Biochemist: How does our starting design, an 83-residue minibinder, sit on its target, an aspartyl protease from Thermoprotei?

Target: MESGRTVRGWYSDRERPPVPCIRLKVYTPSERYLAEIDANVDTGFSGSLLISPDLYIKLGLALYEEPEVVRGSVAGGYFIDLRVSNGIVELNGLRTACKIYTALLAKKNLVGRALLNRFRLVLDGKSGVVEVEL

Starting binder: NPNAERLEAFKKYLEFIKKAREKNEEKAGEILKEIEELRKKIREIDLEEAIEFFGGSENELFELFAVLKPEGQKKVIEIEKKI

Co-folded model of the target and the binder:
């Protein structure tokens, strides 16, 4: 089995019902390492990565922000203004230049379709398995 | 008026954050040191007075969140929820 080409996430009990999660690394646009974070898999989110405002500030992502806010859609058709920064996100060894989002009311870290679509994603709720394959 | 100094520091903070966004990461480092010193001056800013002076838009609320103590951060979140 070539385990280096598939990484595993998990279903997190922090939410009910349990939420599929993956772990990823975040870097500055110049590829300086910032953090390893856990994010909920959210195929309803069209962006790459949304993080809590506290984390966004701690990582210094305000420094790489685009000048304009983006109006983003969240679950249920609700729209919010999103601050947008730039960074590099590493998942399964692949580093991707990504927009990284936040908003004051964001309570959770989400990974969305703009990044997930680069991979084969398996969400197996019966076995509690999350797999991310290049 | 000690809050007047904090309001002036927040005005400078907003300008320096904008300047930092225009520079690459290496050049932004000089501005980051100034930003950190300004944050220290602003931590006790009167939130309601700052909102009245600068406005309570998403941008101003976010930047206030970024500089306030946890107690002030909670207040910013409560204001955002009411909007």
């Amino acid at each position: 089995m070539e385990s280096g080409r598939t990484v595993r996430g998990w279903y997190s009990d922090r939410e009910r019902p349990p939420v599929p999660c993956i772990r990823l690394k975040v870097y500055t646009p110049s590829e300086r390492y910032l953090a390893e974070i856990d994010a909920n898999v959210d195929t309803g989110f069209s962006g790459s990565l949304l993080i809590s405002p506290d984390l966004y500030i701690k990582l210094g992502l305000a420094l790489y922000e685009e000048p304009e806010v983006v109006r983003g859609s969240v679950a249920g058709g609700y729209f919010i203004d999103l601050r947008v920064s730039n960074g590099i996100v590493e998942l399964n060894g692949l580093r991707t230049a990504c927009k990284i989002y936040t908003a004051l009311l964001a309570k959770k870290n989400l990974v969305g379709r703009a990044l997930l679509n680069r991979f084969r994603l398996v969400l197996d709720g019966k076995s509690g398995v999350v797999e991310v394959e290049l | 008026n000690p809050n007047a100094e904090r309001l002036e520091a927040f005005k400078k903070y907003l300008e320096f954050i904008k300047k930092a966004r225009e520079k690459n990461e290496e050049k932004a480092g000089e501005i980051l040191k100034e930003i950190e010193e300004l944050r220290k001056k602003i931590r006790e800013i009167d939130l309601e007075e700052a909102i009245e002076f600068f406005g309570g838009s998403e941008n101003e609320l976010f930047e206030l969140f970024a500089v306030l103590k946890p107690e002030g951060q909670k207040k910013v979140i409560e204001i955002e929820k009411k909007i």

Structural biologist: The model cannot place it reliably. All structures and binding effects here are inferred by computation, not measured. Each variant mutates the best binder so far, the reference, and is compared with it.

Biochemist: What happens with phenylalanine 62 to tyrosine, in helix 4?

Structural biologist: Predicted binding is reduced. The mutation adds a hydroxyl to the ring, but with neither design reliably placed, contacts cannot explain the result.

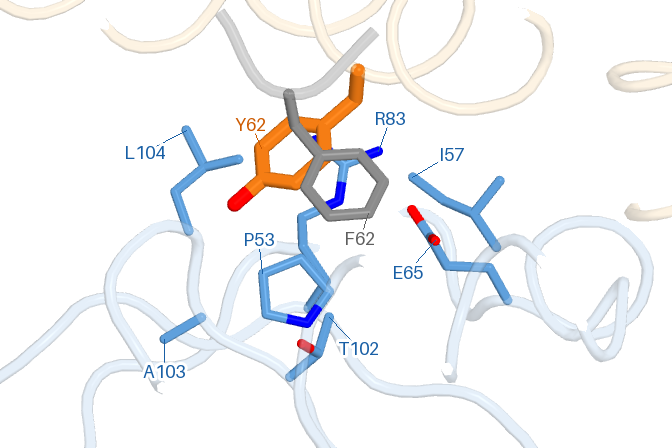
Phenylalanine 62 (gray) to tyrosine (orange), with target residues in blue, including Pro53, Ile57 and Thr102. Throughout, dashed lines are the polar contacts of just the one model drawn; the text goes by what most predictions agree on, which may be fewer bonds.

Biochemist: And phenylalanine 62 to histidine?

Structural biologist: That variant also ranks worse. Histidine offers a smaller, more polar ring, and the binder's position remains uncertain.

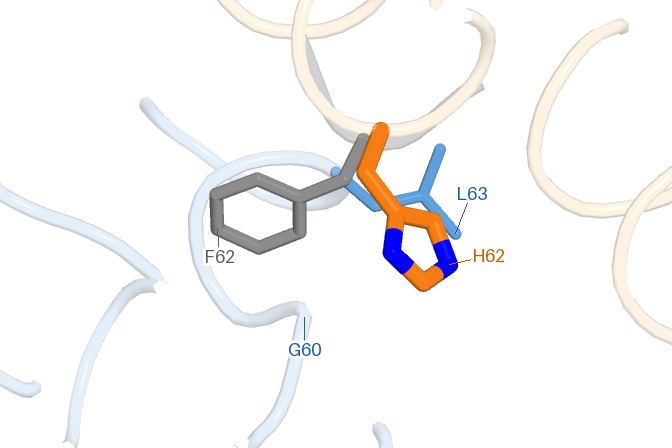
Phenylalanine 62 to histidine, with the old binder laid onto the new pose near target Gly60 and Leu63.

Biochemist: What about alanine 20 to isoleucine in helix 1, together with phenylalanine 62 to aspartate?

Structural biologist: Predicted binding is weaker, again without a dependable placement. One mutation adds bulk and the other trades a ring for a charge, but their effects cannot be separated. The start remains the reference.

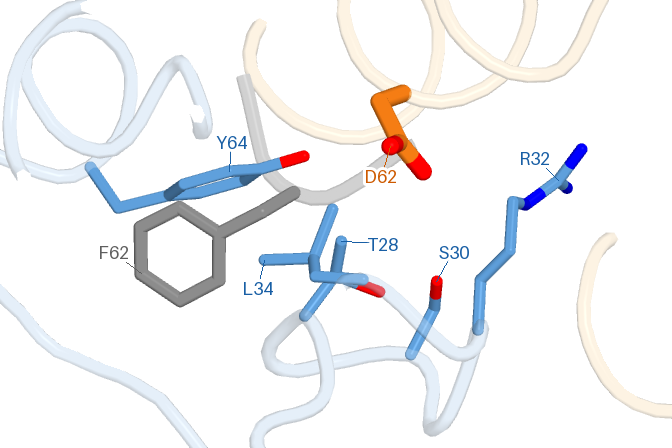
Phenylalanine 62 to aspartate, with the old binder laid onto the new pose near target Thr28, Arg32 and Tyr64.

Biochemist: How about glutamate 58 to histidine plus phenylalanine 65 to tyrosine, both in helix 4?

Structural biologist: Predicted binding is improved, and this becomes the reference. The binder now has a defined position. Its His58 rests against target Asp81, while its Tyr65 lies against target Pro53, Asp54, Ile57 and Leu104 and hydrogen-bonds to Asp54. Removing a negative charge beside an aspartate may help, as may the new hydroxyl, but neither mutation can take the credit alone.

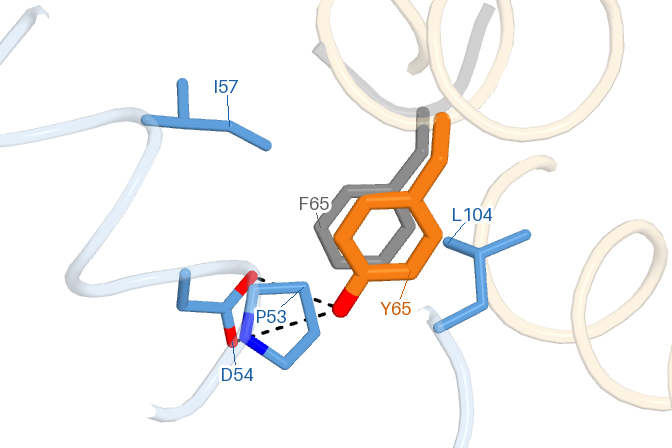
Phenylalanine 65 to tyrosine, with target Pro53, Asp54, Ile57 and Leu104.

Biochemist: From there, what do alanine 20 to isoleucine and tyrosine 65 to isoleucine do?

Structural biologist: The variant ranks far worse and loses its defined position. In the reference, binder Ala20 only grazes target Leu63. Isoleucine might crowd that spot, while at 65 it lacks both the ring and the hydroxyl for bonding to target Asp54. Either mutation could be responsible.

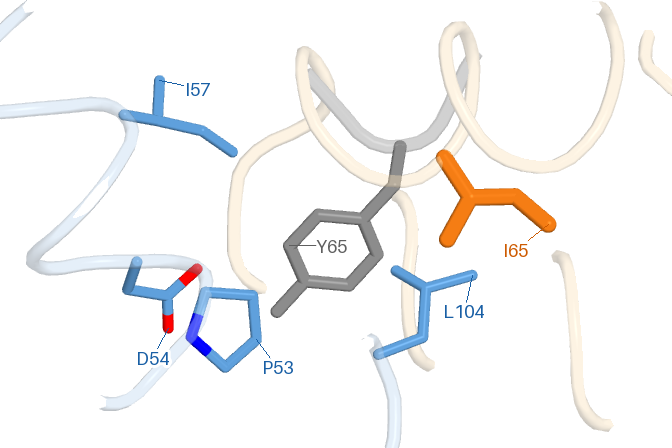
Tyrosine 65 to isoleucine, overlaid on the reference pose beside target Asp54, Ile57 and Leu104.

Biochemist: And asparagine 59 to histidine, in helix 4?

Structural biologist: Predicted binding is essentially unchanged, so the reference keeps Asn59. Both residues hydrogen-bond to target Arg83, which may explain the tolerance. Elsewhere, binder Arg21 gains contact with target Leu63, while binder His58 loses contact with target Asp81.

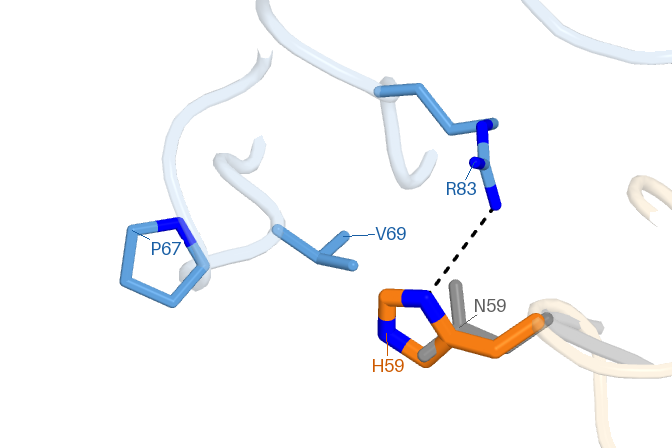
Asparagine 59 to histidine, with target Pro67, Val69 and Arg83.

Biochemist: What does alanine 66 to phenylalanine do in that helix?

Structural biologist: By the model, it makes binding far less likely. The methyl group of binder Ala66 sits against target Ile57. A ring probably cannot fit there, though the variant's placement is too uncertain to confirm a clash.

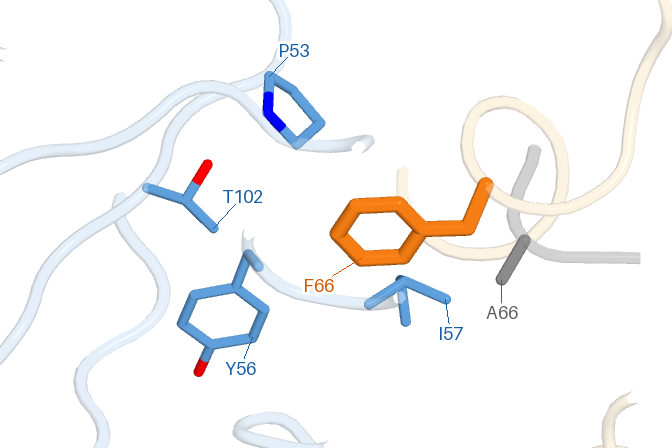
Alanine 66 to phenylalanine, with target Pro53, Tyr56, Ile57 and Thr102.

Biochemist: How does isoleucine 17 to leucine fare, in helix 1?

Structural biologist: Predicted binding is stronger, and Leu17 joins the reference. Binder Ile17 has no consistent target contact, whereas leucine brushes target Leu63, and binder Arg21 now settles against that residue too. Moving the side chain's branch point may let this patch fit more snugly.

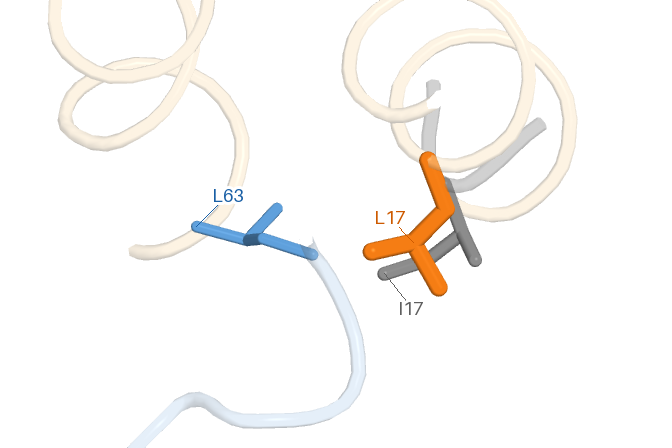
Isoleucine 17 to leucine, with target Leu63.

Biochemist: And glutamate 63 to aspartate, in helix 4?

Structural biologist: It ranks far better and becomes the reference. Both acids form a salt bridge with target Arg83, but aspartate is one carbon shorter. Binder Asn59 gains contact with target Val69 and a backbone hydrogen bond to target Arg83, while binder Tyr65 loses contact with target Pro53. The shorter bridge plausibly seats this part of the helix closer to the target's strand.

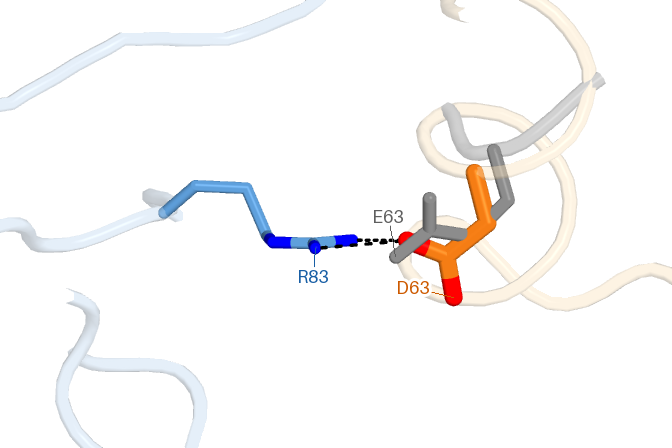
Glutamate 63 to aspartate, with target Arg83.

Biochemist: What about proline 2 to serine, in the loop that begins the binder?

Structural biologist: It ranks about the same and is not carried forward. Neither residue touches the target consistently. Binder Asn59 loses its contact with target Val69, which suggests that this contact alone matters little.

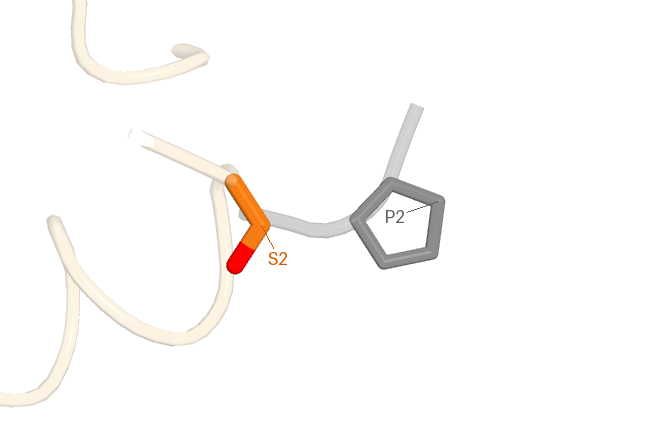
Proline 2 to serine, with the old binder laid onto the new pose and no target residue close enough to draw.

Biochemist: What follows from arginine 21 to isoleucine, in helix 1?

Structural biologist: Predicted binding is greatly reduced, and the placement becomes unreliable. Binder Arg21 hydrogen-bonds to the backbone of target Ala62, lies along target Leu63 and Glu65, and forms a salt bridge with that glutamate. Isoleucine can make neither polar interaction, which probably outweighs any relief of repulsion from nearby target Arg83.

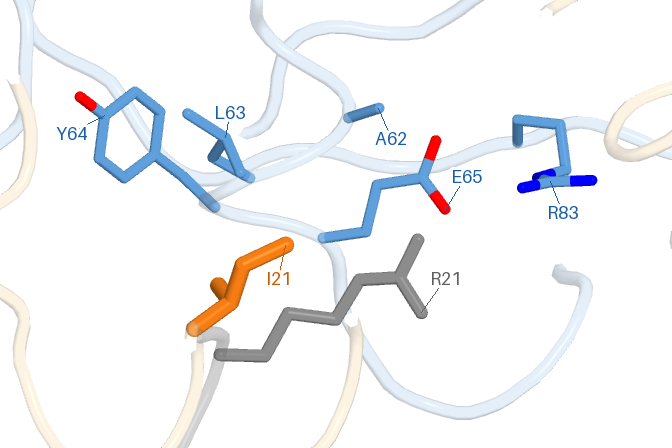
Arginine 21 to isoleucine, overlaid on the reference pose beside target Ala62, Leu63 and Glu65.

Biochemist: And glutamate 25 to tyrosine, in helix 2?

Structural biologist: Predicted binding is much weaker, with no clear docking position. Binder Glu25 hydrogen-bonds to target Thr28, Ser30 and Tyr64, as well as the serine's backbone, and forms a salt bridge with target Arg32. A bulky, neutral tyrosine is unlikely to satisfy donors gathered around a carboxylate.

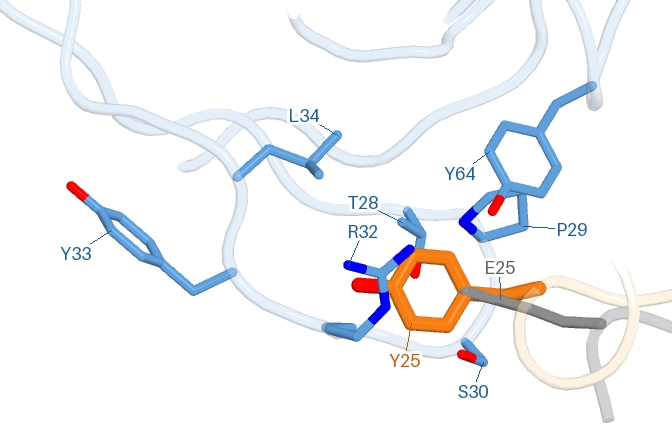
Glutamate 25 to tyrosine, overlaid on the reference pose beside target Thr28, Ser30, Arg32 and Tyr64.

Biochemist: What if arginine 21 to phenylalanine comes with glutamate 80 to leucine, in helix 5?

Structural biologist: The pair ranks far worse and cannot be placed with confidence. Phenylalanine lacks the charge and hydrogen-bond donors of binder Arg21. Binder Glu80 leans on target Leu104 and Leu105, where leucine seems chemically reasonable, but this variant cannot reveal its separate effect.

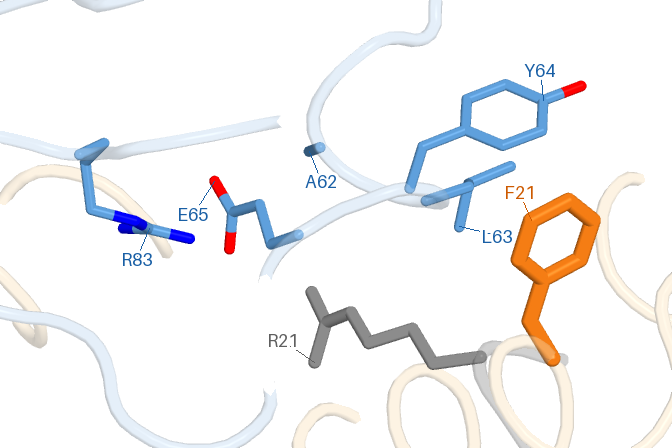
Arginine 21 to phenylalanine, with target Ala62, Leu63, Glu65 and Arg83.

Biochemist: And arginine 21 to tyrosine, alone?

Structural biologist: That variant is far less likely to bind, by the model, and its position is unresolved. Even with a hydroxyl, a neutral ring apparently cannot replace arginine's flexible, charged reach to target Glu65 and Ala62.

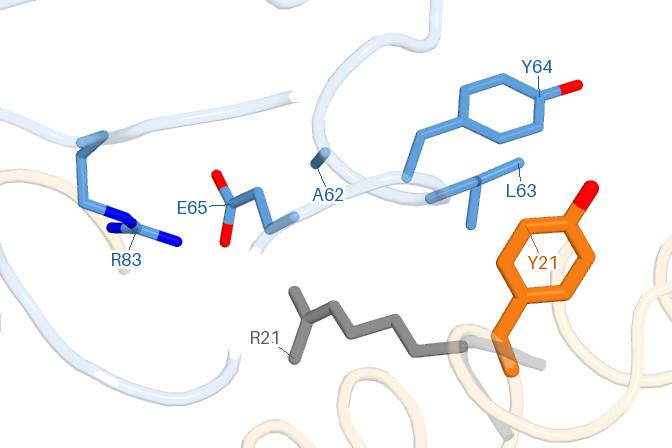
Arginine 21 to tyrosine, with target Ala62, Leu63, Glu65 and Arg83.

Biochemist: How does aspartate 63 to tyrosine compare?

Structural biologist: Predicted binding is sharply reduced. Binder Tyr63 hydrogen-bonds to target Glu65 and Arg83, but the salt bridge is gone. Binder His58 and Asn59 also lose their contacts with target Asp81 and Val69, respectively, so the larger residue may be holding the helix away.

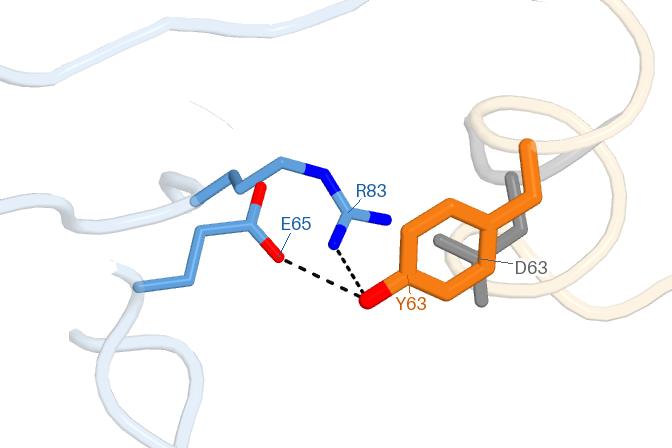
Aspartate 63 to tyrosine, with target Glu65 and Arg83.

Biochemist: What about arginine 39 to glutamate, in helix 2?

Structural biologist: It ranks far worse, with no trustworthy placement. Binder Arg39 makes no consistent target contact, so the contacts do not explain this. Reversing the charge might disturb the binder's fold or its longer-range electrostatics.

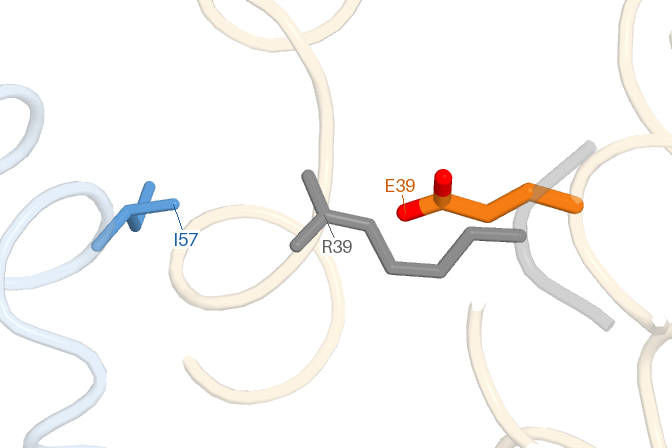
Arginine 39 to glutamate, overlaid on the reference pose with target Ile57.

Biochemist: And phenylalanine 62 to valine?

Structural biologist: Predicted binding is far weaker, and the docking becomes uncertain. In the reference, binder Phe62 nestles among target Pro53, Tyr56, Ile57, Arg83, Thr102 and Leu104. Valine is probably too small to fill this largely hydrophobic pocket. The earlier tyrosine and histidine results suggest that polar rings suit it poorly too, although they come from a different reference.

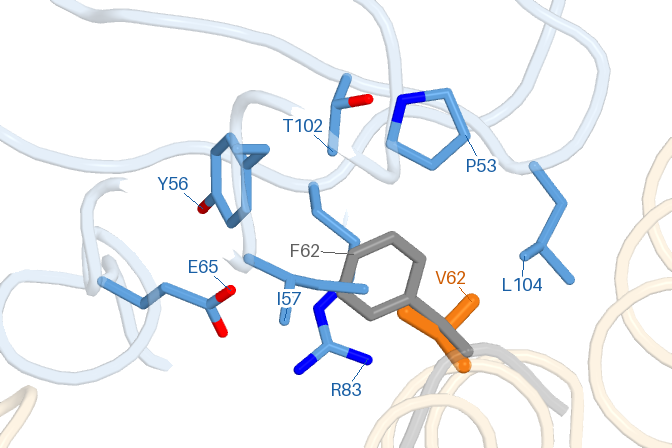
Phenylalanine 62 to valine, overlaid on the reference pose beside target Pro53, Tyr56, Ile57 and Leu104.

Biochemist: Which design is best overall?

Structural biologist: The one combining isoleucine 17 to leucine, glutamate 58 to histidine, glutamate 63 to aspartate and phenylalanine 65 to tyrosine. It ranks far better than the start, and its interface is confidently predicted.

Final binder: NPNAERLEAFKKYLEFLKKAREKNEEKAGEILKEIEELRKKIREIDLEEAIEFFGGSHNELFDLYAVLKPEGQKKVIEIEKKI

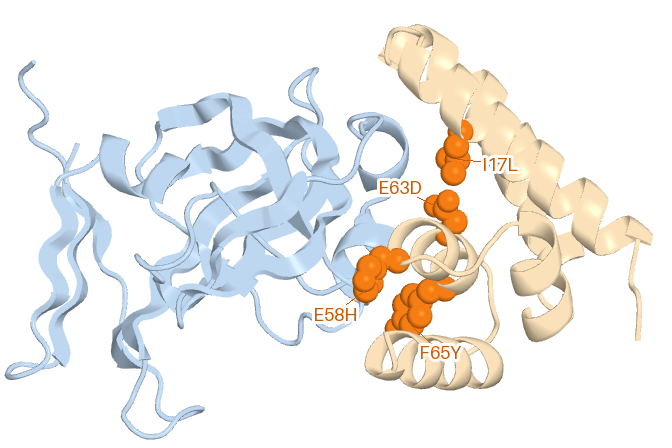
The final complex, with the target pale blue, the binder pale orange and side chains that differ from the start as orange spheres.

Biochemist: So what does this target want from a binder?

Structural biologist: The predictions favor a hydrophobic center with polar anchors around it. On binder helix 4, that means Phe62 filling the pocket, a small Ala66 against target Ile57, and a short acid, Asp63, paired with target Arg83. Binder Tyr65 and His58 are favored as a pair, while position 59 accepts either asparagine or histidine for its hydrogen bond.

The binder's other anchors are a positive Arg21, facing target Glu65, and a negative Glu25, facing the target loop from Thr28 to Arg32. Binder Leu17 and Leu32 meet target Leu63, and binder Ile77, Glu80 and Lys81 cover the target's Leu104 and Leu105 patch, though of these only position 17 is tested alone.

The predictions argue against bulk at binder position 66, smaller or more polar residues at 62, large neutral replacements at 21, 25 or 63, and charge reversal at 39.